Scientist: The target is the PAZ domain of rice argonaute 4B. The site spans several strands, nearby loops and one helix.

The target sequence: PVIDFLLANQKVDHPDRIDWQKAKRALKNLRIRTTPVNSEFKIIGLSDRNCNEQMFSLRQRNGNNGDVDEVEVTVYDYFVKNKGIELRYSGNLPCINVGKPKRPTYFPIELCSLIP

The starting nanobody: QVQLVESGGGLVQAGGSLRLSCAASGRTFSDWEMGWFRRAPGKEREFVATISGSGDSTFYTDSVKGRFTISRDHAKNTVSLQMNSLRPEDTAVYYCAADSGAGLSGSGVIEIYWGQGTRVTVSA

Predicted structure:
């Protein structure tokens, strides 16, 4: 798990003590596998806000006539409500960004594991 | 035009079984996560089950584990939900969904297609 890597790397015993500027540099370009669907990505950075506060656009389509409903949702709410995943600790932590700087794609840290 | 059409809903006694089916048309969703959600009267729509694009990974909300099974058929472009040991609290409108997922979008925008729903009523 990415969180275990960060705790060991910074020699701290609690996520509250993690230096996120240092974490961002340590994580950049490392590869991860996400749960539960086991997708693989390369880390490009961290979100500016914690998962409880980091917003992104969710585009929903209800039928065939192009009715598009765009809503802003937090990363936390998307994974909890739309993916049915319980997040035990990562809501108060930055998200892993696997997209691009201007086109971010975010995952809660607790769903990410490093690939050697 | 893209459509997700659910079928298989109905009235069933507690302890019974139903199989829901969702037919997708207008495009393939072979790389998309497919799933089922439900909305009980007076409640928000909630997650029930999801299956990965490949079909290799499934995930369920706790209240349905061991009773519901999600599966998909790429050749028919369908996803199904086998519901066994039904309880009155499973009564809801069930919706099929296709989710592009974070890995398919480089824009930070996740797209979800929703079906119109099929009603399931479980009588005591």
């Amino acid at each position: 798990p990415v969180i275990d890597f960060l705790l060991a790397n910074q020699k701290v015993d609690h996520p509250d003590r993690i230096d996120w500027q240092k974490a961002k540099r340590a994580l950049k370009n490392l590869r991860i596998r996400t749960t539960p669907v086991n997708s693989e990505f390369k880390i490009i950075g961290l979100s500016d806000r914690n998962c409880n506060e980091q917003m992104f656009s969710l585009r929903q389509r209800n039928g065939n006539n192009g009715d598009v409903d765009e809503v802003e949702v937090t990363v936390y709410d998307y994974f909890v409500k739309n993916k049915g995943i319980e997040l035990r600790y990562s809501g108060n932590l930055p998200c892993i960004n696997v997209g691009k700087p201007k086109r971010p794609t975010y995952f809660p840290i607790e769903l990410c594991s490093l690939i050697p | 035009q893209v459509q997700l059409v659910e079928s298989g809903g109905g009235l069933v006694q507690a302890g019974g079984s139903l199989r829901l089916s969702c037919a997708a048309s207008g495009r393939t969703f072979s790389d998309w996560e497919m799933g089922w959600f439900r909305r009980a009267p007076g409640k928000e729509r909630e997650f029930v089950a999801t299956i990965s694009g490949s079909g290799d990974s499934t995930f369920y909300t706790d209240s349905v584990k061991g009773r519901f099974t999600i599966s998909r058929d790429h050749a028919k472009n369908t996803v199904s939900l086998q519901m066994n040991s039904l309880r009155p609290e499973d009564t809801a409108v069930y919706y099929c969904a296709a989710d592009s997922g974070a890995g398919l979008s480089g824009s930070g925008v996740i797209e979800i297609y929703w079906g119109q729903g099929t009603r399931v009523t479980v009588s005591a």

How does it sit?

Colleague: Numbering sequentially along each chain, binder residues 110 to 114 pair backbones with the target strand from Ser57 to Arg61. The binder's Glu33 and Asp99 form salt bridges with Lys83 on the target helix. All structures here are computed, and outcomes reflect a prediction model's interface score rather than measurements.

Scientist: What does G106D in CDR3 do?

Colleague: It ranks about level with its parent, the best design so far, and is not kept. The aspartate retains the backbone hydrogen bond to target Arg103 and adds a salt bridge to Lys100, perhaps too exposed to water to matter.

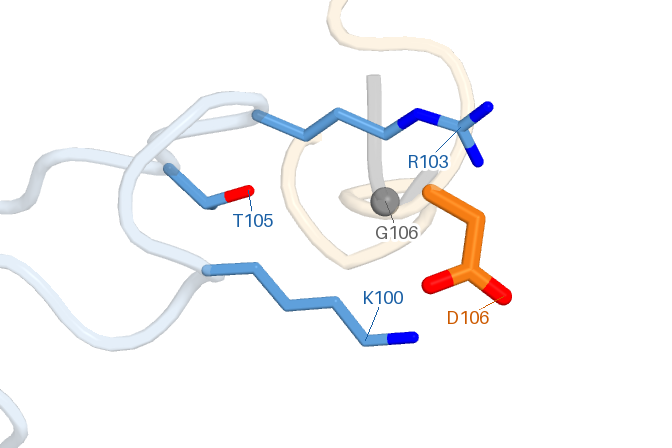
G106D beside target Lys100, Arg103 and Thr105, with the old side chain gray, the new one orange and target residues blue. Throughout, dashed lines are the polar contacts of just the one model drawn; some don't hold up in repeat predictions, and the text doesn't count them.

Scientist: And G103E, in the same loop?

Colleague: The rank hardly moves, so the parent stays. Glycine only grazes target Phe41, whereas glutamate rests against Phe41 and Ser39 and hydrogen-bonds to the latter. Binder Ile110 loses its backbone bond to target Ser57, which may offset that gain.

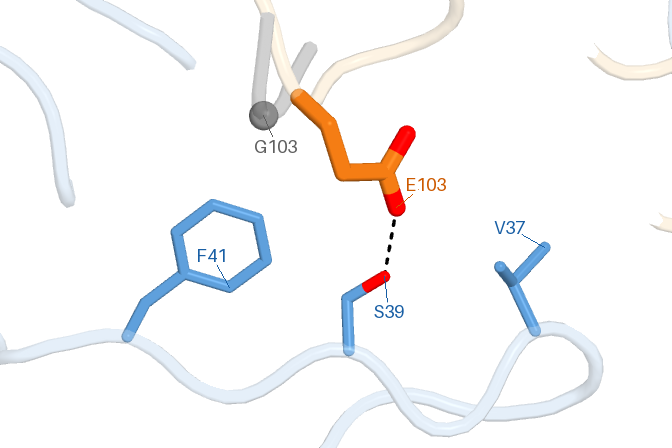
G103E with target Val37, Ser39 and Phe41.

Scientist: What about E33D in CDR1 with D99L, S107Y and V109P in CDR3?

Colleague: That is a poorer predicted binder, and it is dropped. Asp33 still pairs with target Lys83, but Leu99 gives up both its salt bridge there and a hydrogen bond to target Tyr78. Tyr107 gains a backbone bond to target Arg103 and Pro109 touches target Ser57, while binder Glu111 loses its salt bridge to target Arg59. The lost polar contacts may be responsible, though no mutation is isolated.

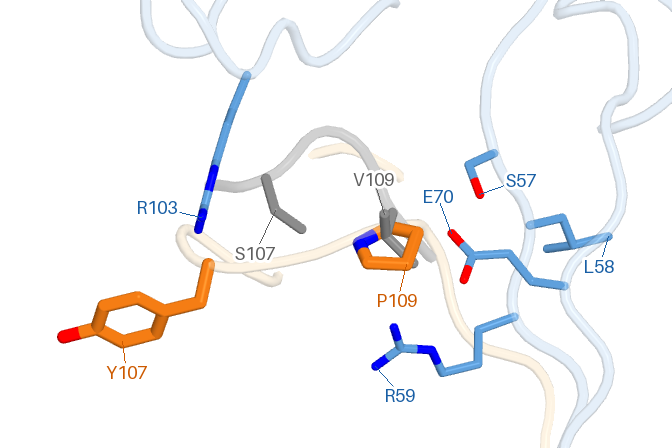
V109P and S107Y near target Ser57, Arg59 and Arg103.

Scientist: Suppose D99L comes with A102T and the CDR2 mutations S57V and F59Q?

Colleague: They roughly tie with the parent, which stays. Leu99 again loses its polar contacts. Val57 leaves target Val37 and Asn38 for Pro36, which Gln59 touches as phenylalanine does. Thr102 reaches beyond target Phe107 to Phe41 and Thr105, possibly compensating.

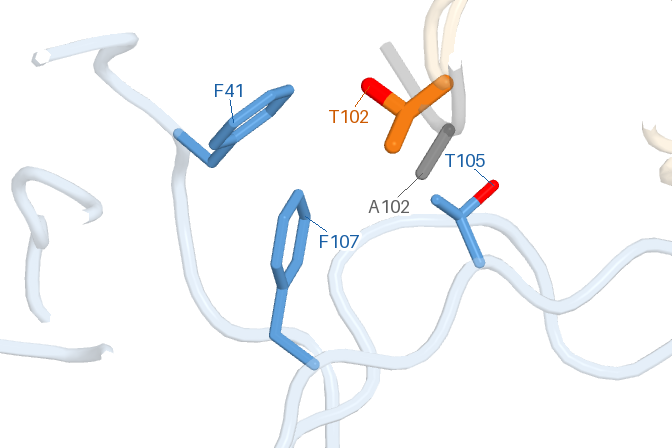
A102T among target Phe41, Thr105 and Phe107.

Scientist: How does A102M fare alone?

Colleague: It is about equal by the score and is set aside. Alanine meets just target Phe107, while the long, flexible methionine extends into an aromatic pocket that also includes Phe56, Tyr78, Phe79 and Tyr106. The contacts do not explain why this earns nothing.

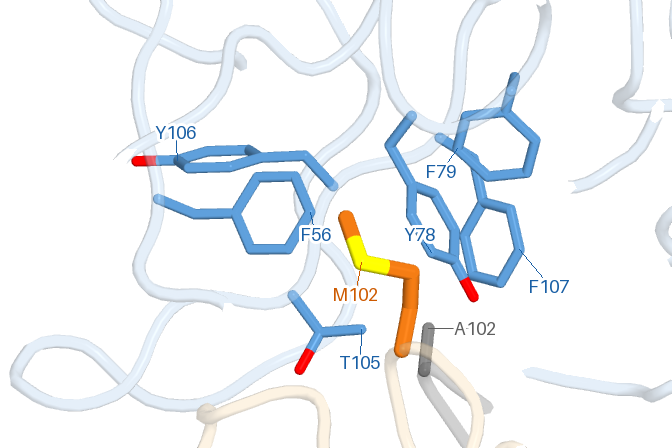
A102M among target Phe56, Tyr78, Phe79, Tyr106 and Phe107.

Scientist: And I110V, further along CDR3?

Colleague: The rank is essentially unchanged, and the parent stands. Valine keeps isoleucine's contacts with target Phe56, Leu58 and Tyr78, along with the backbone pairing, so the extra methyl group seems dispensable.

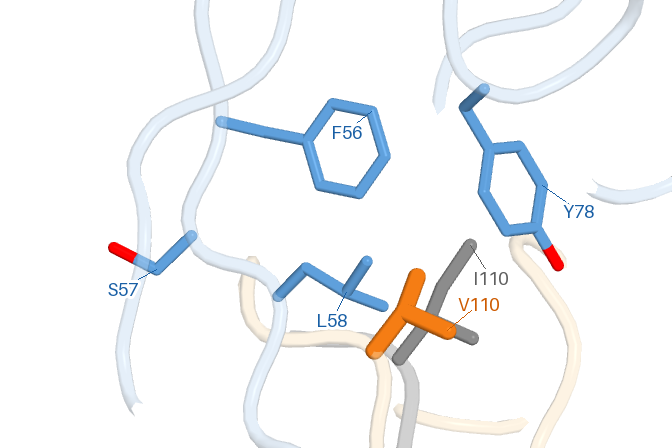
I110V beside target Phe56, Ser57, Leu58 and Tyr78.

Scientist: What happens with S57R in CDR2?

Colleague: It ranks lower and is discarded. Serine touches target Val37 and hydrogen-bonds to Asn38; arginine lies against Pro36 instead. Binder Asp62 also ends up near the like-charged target Glu86, and binder Ile110 loses a backbone bond. The bulky arginine may nudge the whole nanobody.

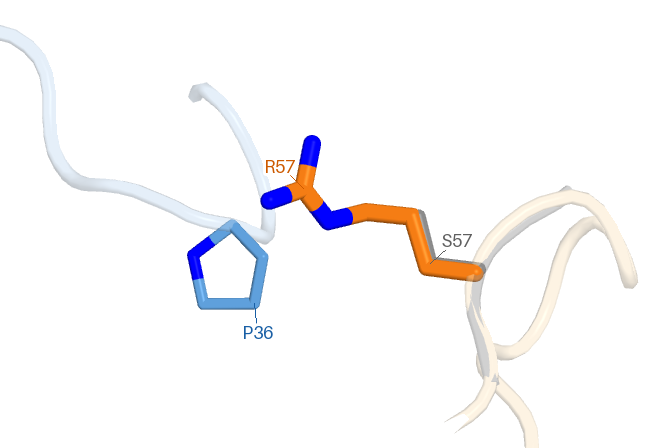
S57R near target Pro36, with the old binder laid onto the new pose.

Scientist: What of a step combining S52T in CDR2 with G103E and S107G?

Colleague: It ranks far higher and becomes the parent. Thr52 shifts from target Val37 to Pro36. Glu103 now hydrogen-bonds to target Thr34 and lies across Val37, Ser39, Phe41 and Phe107. Gly107 replaces a scarcely engaged serine and makes a backbone bond to target Thr105. Binder Thr50 also engages target Lys83, although Asp99 loses its salt bridge there. Since G103E alone is neutral, its companions may help seat the glutamate, but the credit belongs to the set.

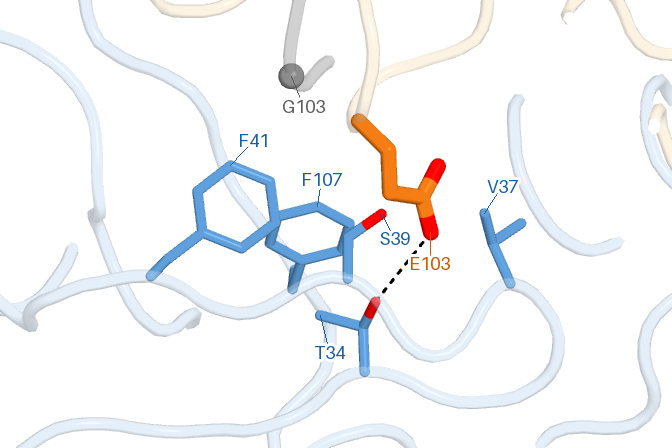
G103E with target Thr34, Val37, Ser39, Phe41 and Phe107.

Scientist: From there, what do A102M, L104N, V109I and I110V do?

Colleague: They make a slightly better predicted binder, and all carry forward. Met102 fills the aromatic pocket, while position 104 has no lasting contact either way. Ile109 keeps target Arg59 and exchanges Leu58 for Ser57, and Val110 recovers the backbone bond to target Ser57. Pocket filling and fuller strand pairing may each contribute.

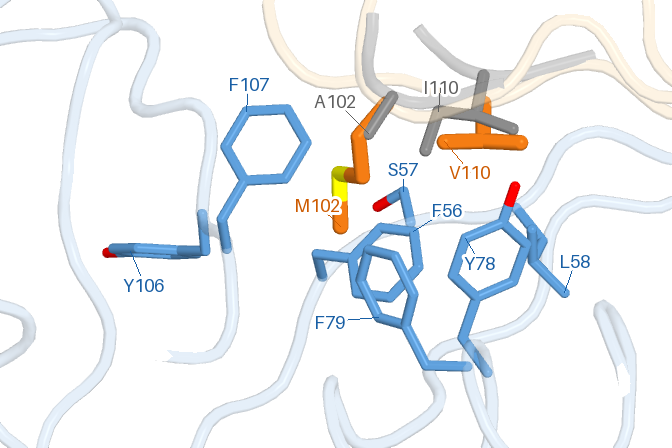
I110V and A102M near target Phe56, Leu58, Tyr78, Phe79 and Phe107.

Scientist: How about I109H, V110F and E111W, side by side in CDR3?

Colleague: The result is far inferior by the score and is rejected. The model cannot place this binder reliably, so its contacts are unknown. In the parent, Val110 fits against target Phe56, Leu58 and Tyr78, and Glu111 pairs with target Arg59 and Arg61. Large rings plausibly crowd this strand while removing its complementary charge.

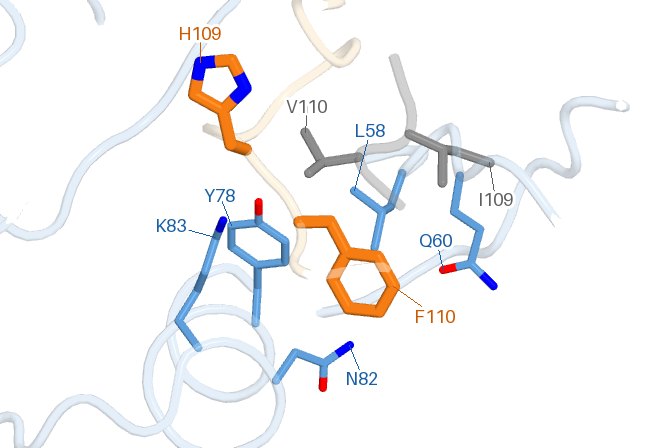
V110F and I109H with target Leu58, Gln60, Tyr78 and Lys83, the old binder overlaid on the new pose.

Scientist: And M102F with the reversions E103G, G107S and I109V?

Colleague: That ranks slightly lower, leaving the parent in place. Phe102 retains most of methionine's pocket contacts, and position 107 remains marginal. Gly103 gives up the bond to target Thr34 and most of the surrounding packing, while Val109 loses target Ser57. Those losses may account for the dip.

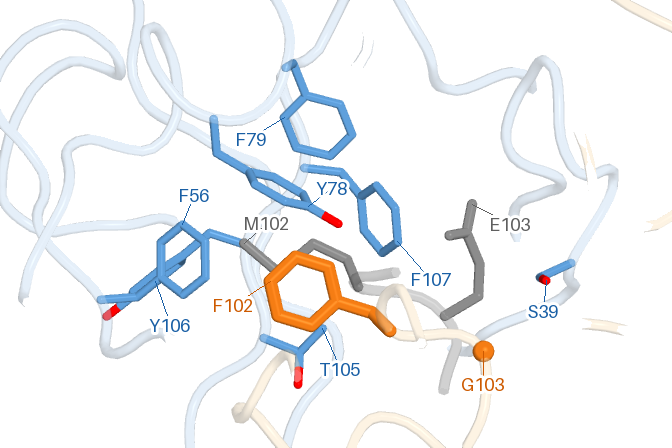
M102F and E103G near target Ser39, Phe56, Tyr78, Phe79 and Phe107.

Scientist: What comes of V110L, E111D, I112L and Y113Q at the end of CDR3?

Colleague: A far poorer predicted binder, which is not kept and has no trustworthy placement. The parent's residues here pair with the target strand and cover Leu58, Arg59 and Arg61. Leucines lack the beta branching that favors strands, aspartate has less reach than glutamate, and glutamine removes a ring from target Arg61. Any of these could matter.

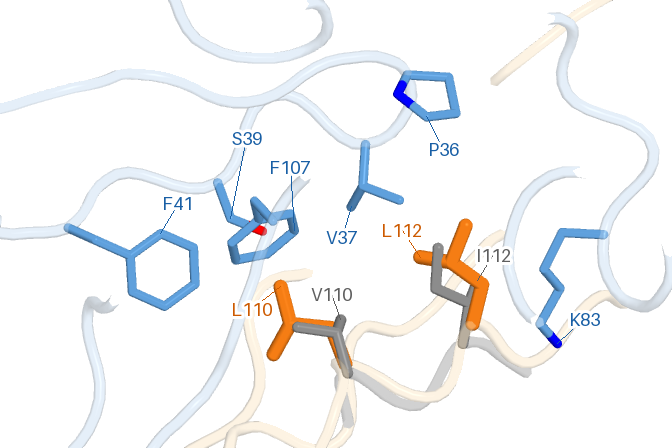
V110L and I112L with target Pro36, Val37, Phe41 and Lys83, the old binder overlaid on the new pose.

Scientist: What about G107E, I109Y and V110M?

Colleague: This step ranks lower, so the parent holds. Glu107 finds no steady partner, and Tyr109 keeps target Arg59 but loses Ser57. Met110 meets the same hydrophobic residues as valine, without the backbone bond to target Ser57. Binder Glu111 also loses its salt bridge to target Arg59. A loosened strand may outweigh the polar contacts gained elsewhere.

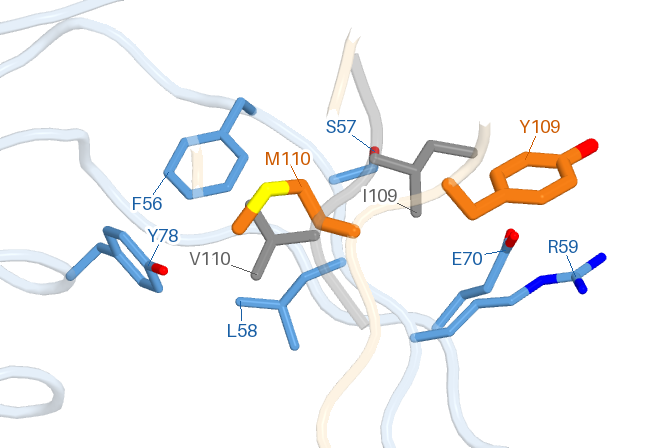
V110M and I109Y beside target Phe56, Ser57, Leu58, Arg59 and Tyr78.

Scientist: And E33D by itself, in CDR1?

Colleague: It is slightly superior by the score and is kept. Aspartate preserves glutamate's packing and salt bridge with target Lys83. Binder Asp99 regains its own bridge to that lysine, and framework Phe47 touches it again. The shorter acid may let these neighbors gather around the charge.

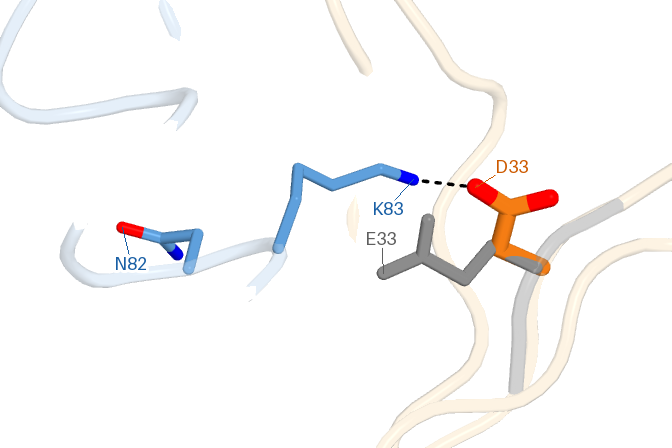
E33D beside target Asn82 and Lys83.

Scientist: Which design is best overall?

Colleague: This one, carrying E33D, S52T, A102M, G103E, L104N, S107G, V109I and I110V. It ranks far higher than the start, and its interface is confidently predicted.

Its sequence: QVQLVESGGGLVQAGGSLRLSCAASGRTFSDWDMGWFRRAPGKEREFVATITGSGDSTFYTDSVKGRFTISRDHAKNTVSLQMNSLRPEDTAVYYCAADSGMENSGGGIVEIYWGQGTRVTVSA

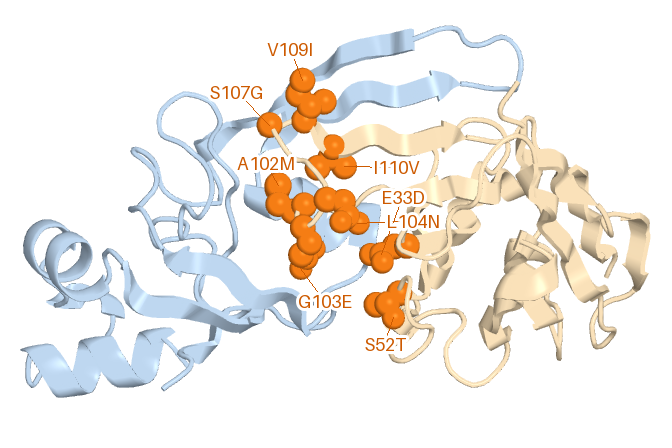
The final complex, with the target pale blue, the binder pale orange and side chains that differ from the start as orange spheres.

Scientist: So what does this target want from a binder?

Colleague: The predictions favor backbone pairing between binder residues 110 to 114 and the target strand. That stretch is suited by valine or isoleucine at 109 and 110, with Glu111 facing target Arg59, followed by Ile112, Tyr113 and Trp114. They also favor acids at binder positions 33 and 99 around target Lys83, with aspartate slightly preferred at 33. Binder Met102 in the aromatic pocket and Glu103 reaching target Thr34 belong to improved combinations, the latter with Thr52 and Gly107, but neither helps alone.

The predictions disfavor arginine at binder position 57 and, most strongly, combined mutations that add bulk or remove beta branching across 109 to 113.